# Substitutions in a minibinder against an anti-anti-sigma factor

The target is a bacterial anti-anti-sigma factor.

Target sequence: MADTFQVTVRKEPNYAVLYTDGYINNTGGEKIAQECYKMLDEGIKNFILNLAKSPIVNSVGIAVLIELIERVREDGEKVIFCNCTPVISKTFKIMGLTQYAELYNDEKEAVAHIHS

Starting binder: SETEEIIERLKERAAELAERVRRASGLKRVLRRLKAIYILLENLKEKIRRHPEEVTPEEVEFQLDAFIEQLDELEDVVEYFEERKRRGGPPPPR

A model of the two together, with the target as the first chain:
């Protein structure tokens, strides 16, 4: 069977929301990054990663996300996160991802940040 | 500690691979990944040193196992590129 990790996307004029489902390891992180790179090439500059359905992340997945965050800062504007599970929030803090991107409690807060 | 020694060895491994990649030129994505791994290992070491109560040995082992696997994979890529360069082959894609 194919990999169970999934990303679905909601595009808006100035940002996109990515809804991830599954383990954010190297494979999961790469699928997120490829979707963002495609949309960055299409002119979308801001990305909200809604991680509500991703139960865990590992260190390599985080390395991929940092690469994505840095690429978007170079060619776009920002990547921000919302709806992180407690496990993901803890892992992000342990590994220092919070130095690179902001985390918001829910999607509405993340969207409000983009508009401010 | 034994965990900090493991982290230091992985940092050294990442740095040595990065230097090999830098000399070889043309493996830009591999270099970016190695730099990220190095930084994340430093962050993990500092967390363990400053706030050991915020991590468990199981959490640390889980993250280190992921880095070890990735470093193994990246080393294979670097060795393949180095062999092709000694024979005058084309550089790998970006």
């Amino acid at each position: 069977m194919a990999d169970t990790f999934q990303v679905t996307v909601r595009k808006e004029p100035n940002y996109a929301v990515l809804y991830t489902d599954g383990y954010i390891n190297n494979t999961g992180g790469e699928k997120i990054a490829q979707e963002c790179y495609k949309m960055l090439d299409e002119g979308i500059k801001n990305f909200i990663l809604n991680l509500a359905k991703s139960p865990i992340v590992n260190s390599v997945g985080i390395a991929v996300l940092i690469e994505l965050i840095e690429r978007v800062r170079e060619d776009g504007e920002k990547v921000i996160f919302c709806n992180c599970t407690p496990v993901i929030s803890k892992t992000f803090k342990i590994m220092g991802l919070t130095q690179y991107a902001e985390l918001y409690n829910d999607e509405k807060e993340a969207v409000a940040h983009i508009h401010s | 500690s034994e965990t900090e020694e493991i982290i230091e060895r992985l940092k050294e491994r990442a740095a040595e691979l990065a230097e090999r990649v830098r000399r070889a030129s043309g493996l830009k994505r591999v270099l970016r990944r190695l730099k990220a791994i190095y930084i994340l290992l430093e962050n993990l070491k500092e967390k363990i040193r400053r706030h050991p109560e915020e991590v468990t040995p199981e959490e640390v082992e889980f993250q280190l196992d992921a880095f070890i696997e990735q470093l193994d994979e990246l080393e294979d890529v670097v060795e393949y590129f180095e062999e092709r360069k000694r024979r005058g082959g084309p550089p790998p894609p970006r």

All structures and outcomes here are computed, and none has been confirmed by experiment.

## Step 1

Q: How does L40N affect the predicted bound state?

A: It is greatly destabilised. The binder's L40, in helix 2, rests against target I62, A63, I66 and M95, whereas asparagine yields no reliable pose. A polar amide probably suits this hydrophobic patch poorly.

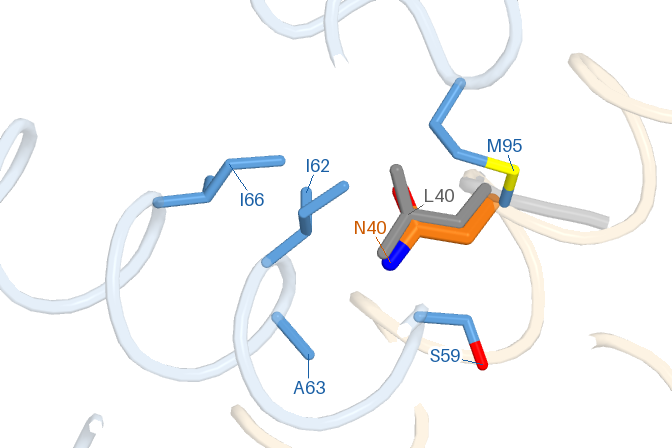
L40N overlaid on the earlier pose, with the old side chain gray, the new one orange and target residues, including I62, I66 and M95, blue. Dashes in these pictures mark polar contacts in a single prediction; the text goes by what most predictions agree on, which may be fewer bonds.

## Step 2

Q: Is predicted binding tighter, looser or the same with A66I?

A: Much looser. The binder's A66, in helix 3, sits against target N58. With isoleucine the binder cannot be placed confidently, suggesting little room for a branched side chain.

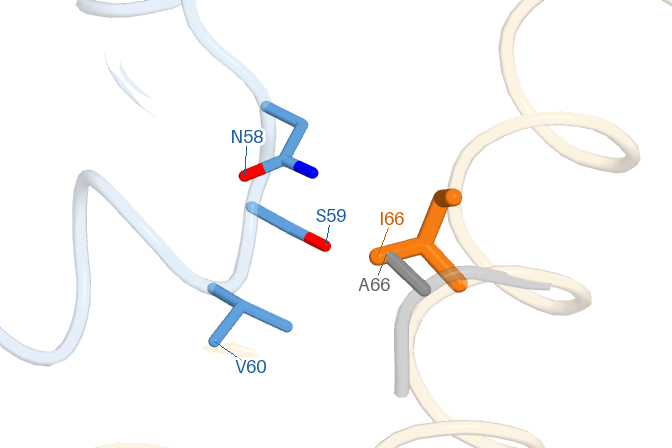
A66I with target N58, S59 and V60.

## Step 3

Q: How does Q70V affect the computed favourability of binding?

A: It goes down. Both side chains reach from helix 3 to target V60, and the binder even gains contacts elsewhere, so the contacts do not explain the decline.

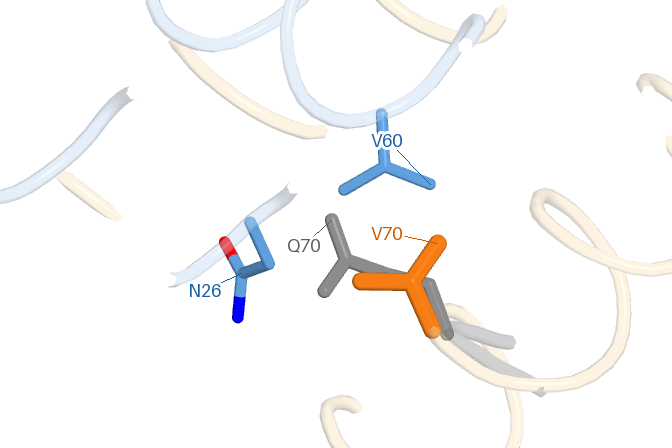
Q70V with target N26 and V60.

## Step 4

Q: Does F67W raise, lower or preserve predicted binding?

A: It lowers it sharply. The binder's F67, in helix 3, meets target S59 and M95. Tryptophan touches S59, V60 and A63 instead, and binder L44 also loses M95. The larger ring may disrupt the fit around that methionine.

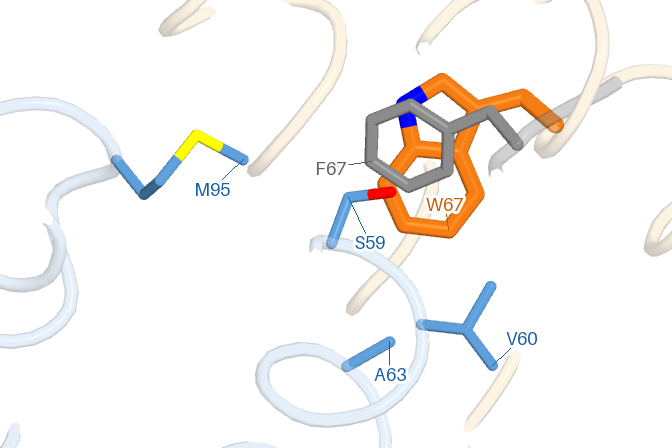
F67W with target S59, V60, A63 and M95.

## Step 5

Q: What does E54R+E59D do to the modelled bound state?

A: It destabilises it. Binder loop position 54 only grazes target K90 and I94 with either residue. In helix 3, E59 forms a salt bridge with K90, while the shorter aspartate keeps no stable contact. Neither substitution can be blamed separately.

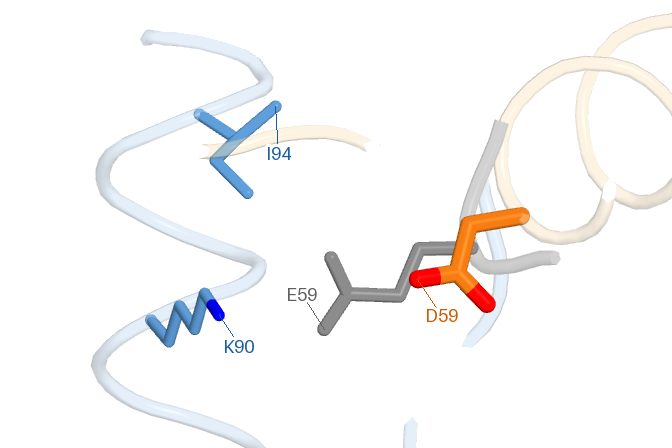
E59D with target K90 and I94.

## Step 6

Q: What is the predicted verdict on F67P: tighter, looser or the same?

A: Far looser. The ring that lies against target S59 and M95 is gone, and no dependable pose emerges. Proline also lacks a backbone NH and probably distorts helix 3.

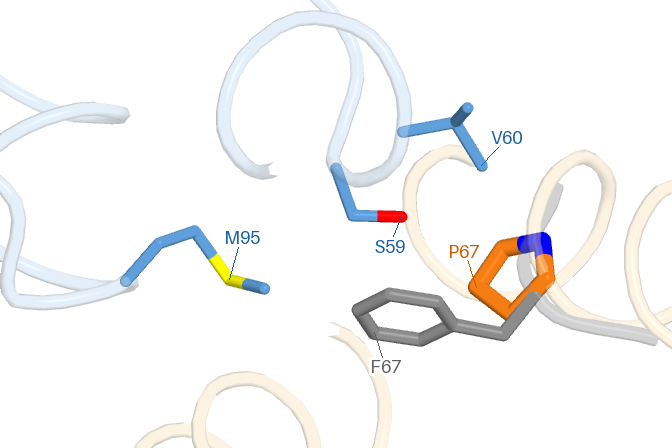
F67P with target S59, V60 and M95.

## Step 7

Q: How does the predicted favourability of binding respond to N43R?

A: It falls. The binder's N43, in helix 2, hydrogen-bonds to the backbone of target M95. Arginine instead bonds to Q99, Y100 and the G96 backbone, and leans on Y100. These new partners apparently fail to compensate for the short original link.

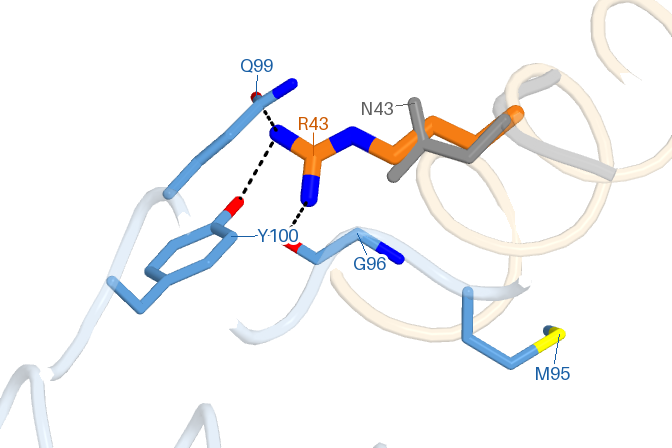
N43R with target M95, G96, Q99 and Y100.

## Step 8

Q: Is L40V expected to raise, lower or preserve binding?

A: It roughly preserves it. Valine keeps target I62 and A63, adds S59 and gives up I66 and M95, while binder A36 picks up I66. Several other contacts shift, but alongside L40N this suggests that hydrophobicity matters more than exact size here. The parent sequence keeps leucine.

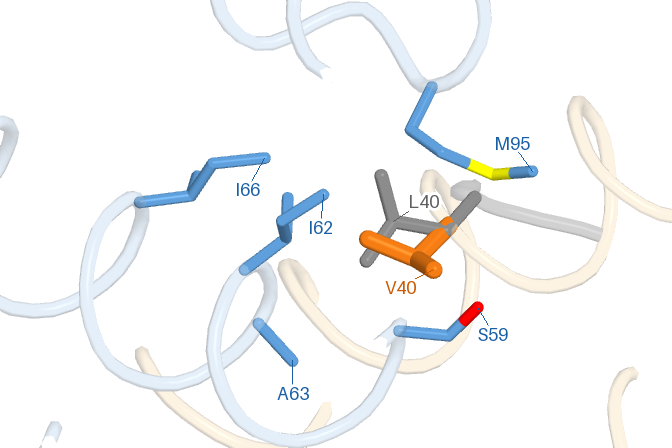
L40V with target S59, I62, A63, I66 and M95.

## Step 9

Q: How would you describe the predicted bound state with A66H?

A: Strongly destabilised. Replacing the methyl group beside target N58 with a ring leaves the pose uncertain. Histidine and isoleucine differ chemically, so their shared bulk is the likely problem.

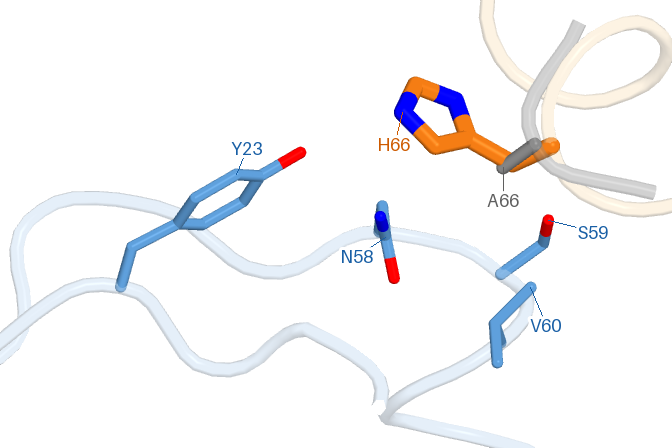
A66H with target Y23, N58, S59 and V60.

## Step 10

Q: Does L27H make modelled binding tighter, looser or the same?

A: Tighter. Neither residue at this binder loop position touches the target consistently, so the contacts offer no explanation. L27H joins the parent sequence.

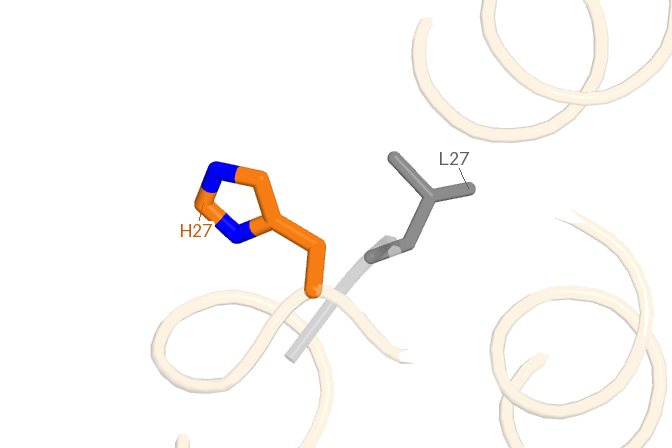
L27H, with no target residue close enough to draw.

## Step 11

Q: What happens to the computed favourability of binding with Q70Y+P90G?

A: It goes up. Tyrosine keeps glutamine's contact with target V60 and extends to N26. Position 90, in the binder's tail, makes no lasting contact before or after. The gain cannot be assigned to either substitution, and both enter the parent sequence.

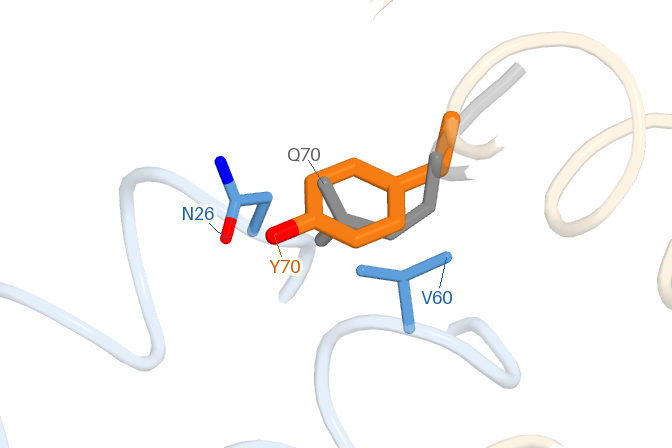
Q70Y with target N26 and V60.

## Step 12

Q: Does L44R raise, lower or preserve predicted binding?

A: It lowers it greatly. Arginine, like leucine, reaches from helix 2 to target M95, but binder R33, V55 and E59 lose contacts with V64, I94 and K90 respectively. A charge beside the hydrophobic methionine plausibly unsettles the wider interface.

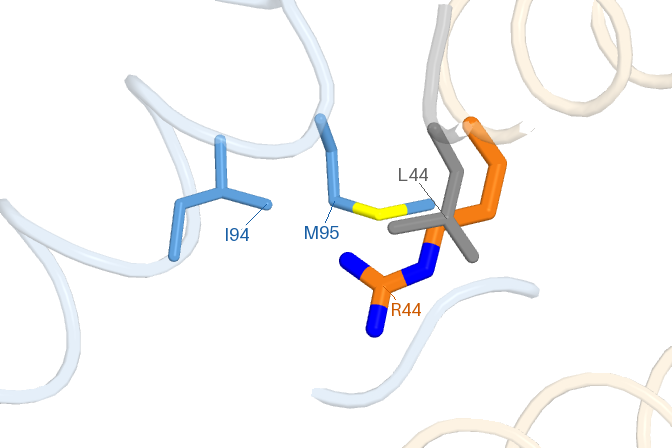
L44R with target I94 and M95.

## Step 13

Q: What is the impact of E59Q on the modelled bound state?

A: It is essentially unaltered. Glutamine gives up the salt bridge to target K90 and only brushes K90 and I94. The bridge therefore seems dispensable, and its loss alone is unlikely to explain step 5. The parent sequence retains E59.

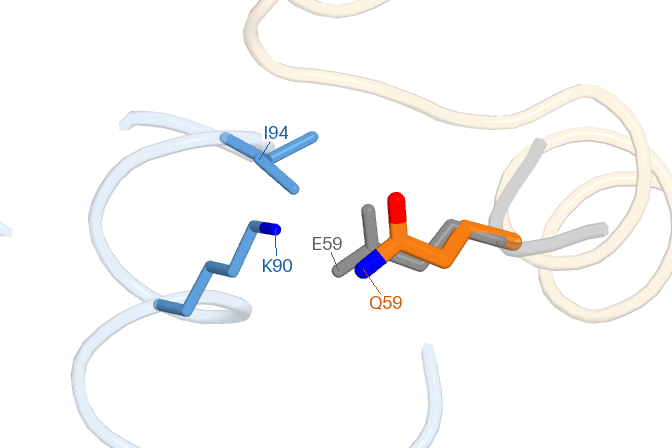
E59Q with target K90 and I94.

## Step 14

Q: Is predicted binding with Y70G tighter, looser or the same?

A: About the same. Glycine loses target N26 and scarcely reaches V60, while binder R33 gains A63. The ring appears inessential, which cautions against crediting it for step 11. Tyrosine stays in the parent sequence.

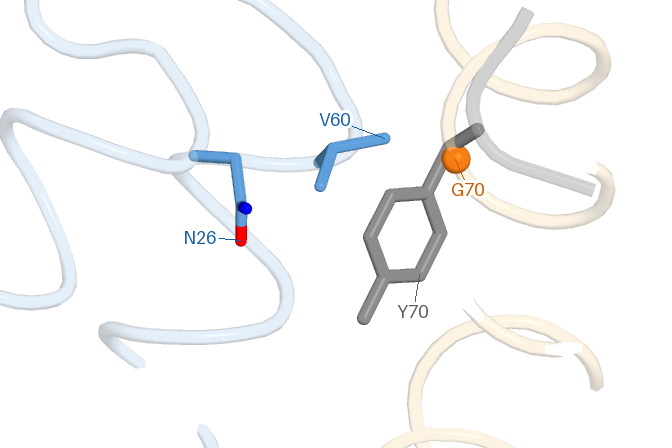
Y70G with target N26 and V60.

## Step 15

Q: How does F62S affect the predicted favourability of binding?

A: It is little affected. The binder's F62, in helix 3, lies against target N58. Serine has no regular partner, and binder Q63 also loses N58, so these contacts seem to contribute little. The parent sequence keeps F62.

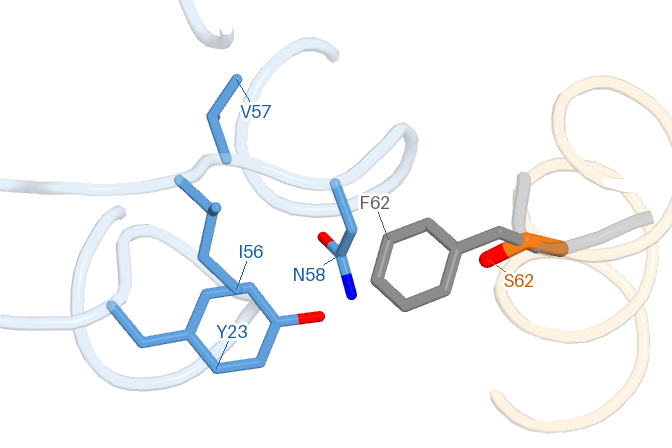
F62S with target Y23, I56, V57 and N58.

## Step 16

Q: Is L40V+Y70W expected to raise, lower or preserve binding?

A: It lowers it substantially. Valine again trades target I66 and M95 for S59. Tryptophan keeps V60 but exchanges N26 for A63 and V64, while binder L44 and V55 lose M95 and I94. L40V alone is tolerated in an earlier parent sequence, so the bulky tryptophan or the combination may be responsible.

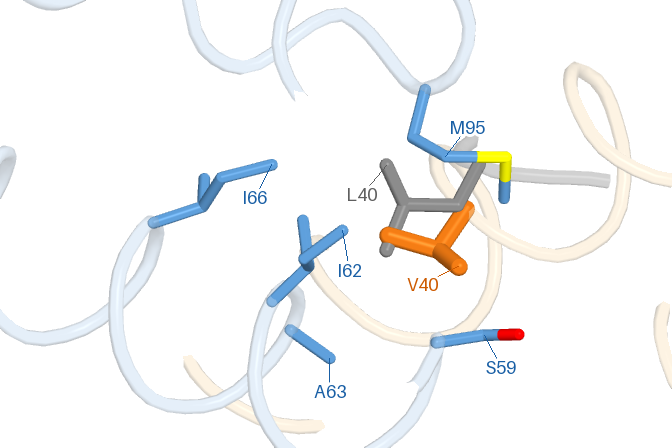
L40V with target S59, I62, A63, I66 and M95.

## Step 17

Q: How does L44A+Q63F affect the predicted bound state?

A: It is destabilised. Alanine no longer reaches target M95. In helix 3, phenylalanine keeps glutamine's packing against S59 and M95 and its main-chain hydrogen bond to S59, but loses N58 and a second bond to the S59 backbone. Either the missing leucine or the added ring could be costly.

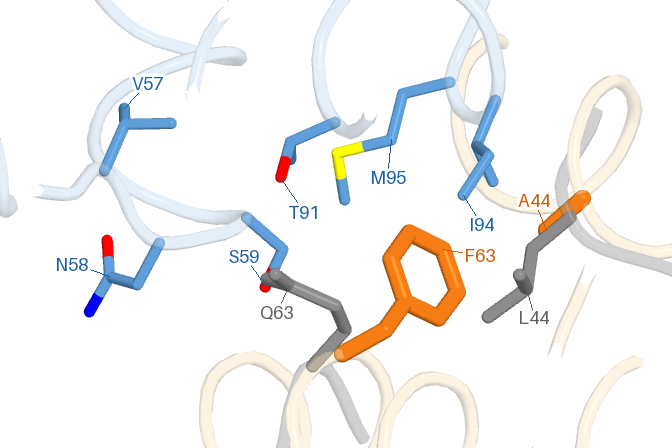
Q63F and L44A with target N58, S59, I94 and M95.

## Step 18

Q: What is the predicted verdict on Q63L: tighter, looser or the same?

A: Tighter. Leucine keeps and loses the same contacts as phenylalanine in step 17, while binder E59 gains target I94 and binder F67 gains V60. A medium-sized hydrophobic side chain probably suits M95 better than an amide does. Q63L joins the parent sequence.

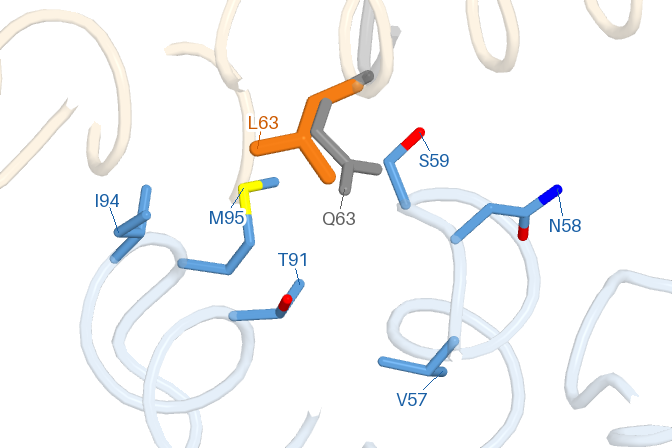
Q63L with target N58, S59, I94 and M95.

## Step 19

Q: How does R33H affect the computed favourability of binding?

A: It goes down. The binder's R33, in helix 2, forms salt bridges with target E30 and E67 and hydrogen-bonds to N26. Histidine merely rests against E67, probably lacking the reach and charge to engage both glutamates.

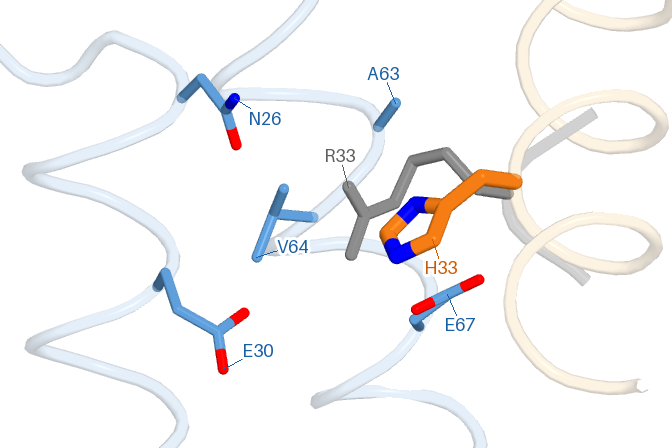
R33H with target N26, E30 and E67.

## What this target wants from a binder

The best design carries L27H+Q63L+Q70Y+P90G. It has a confidently modelled interface and is predicted to bind far better than the starting binder.

Final binder: SETEEIIERLKERAAELAERVRRASGHKRVLRRLKAIYILLENLKEKIRRHPEEVTPEEVEFLLDAFIEYLDELEDVVEYFEERKRRGGGPPPR

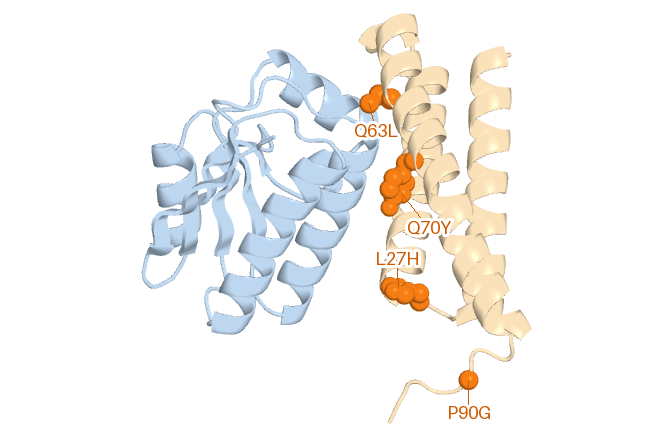
The final complex, with the target pale blue, the binder pale orange and side chains that differ from the start as orange spheres.

The predictions favour a hydrophobic cluster around target M95, built from binder L40, L44, L63 and F67. Around it, they favour a short hydrogen-bonding residue at binder position 43 for the M95 backbone, a small one at 66 beside target N58, and arginine at 33 for target E30 and E67. Binder positions 59, 62 and 70 each tolerate losing their contacts, although valine at 70 fares worse. Histidine at 27 is favoured for reasons the contacts do not reveal.

The predictions argue against a polar residue at binder position 40, arginine at 43 or 44, bulk at 66, and tryptophan or proline at 67. Extra contacts alone do not ensure better predicted binding.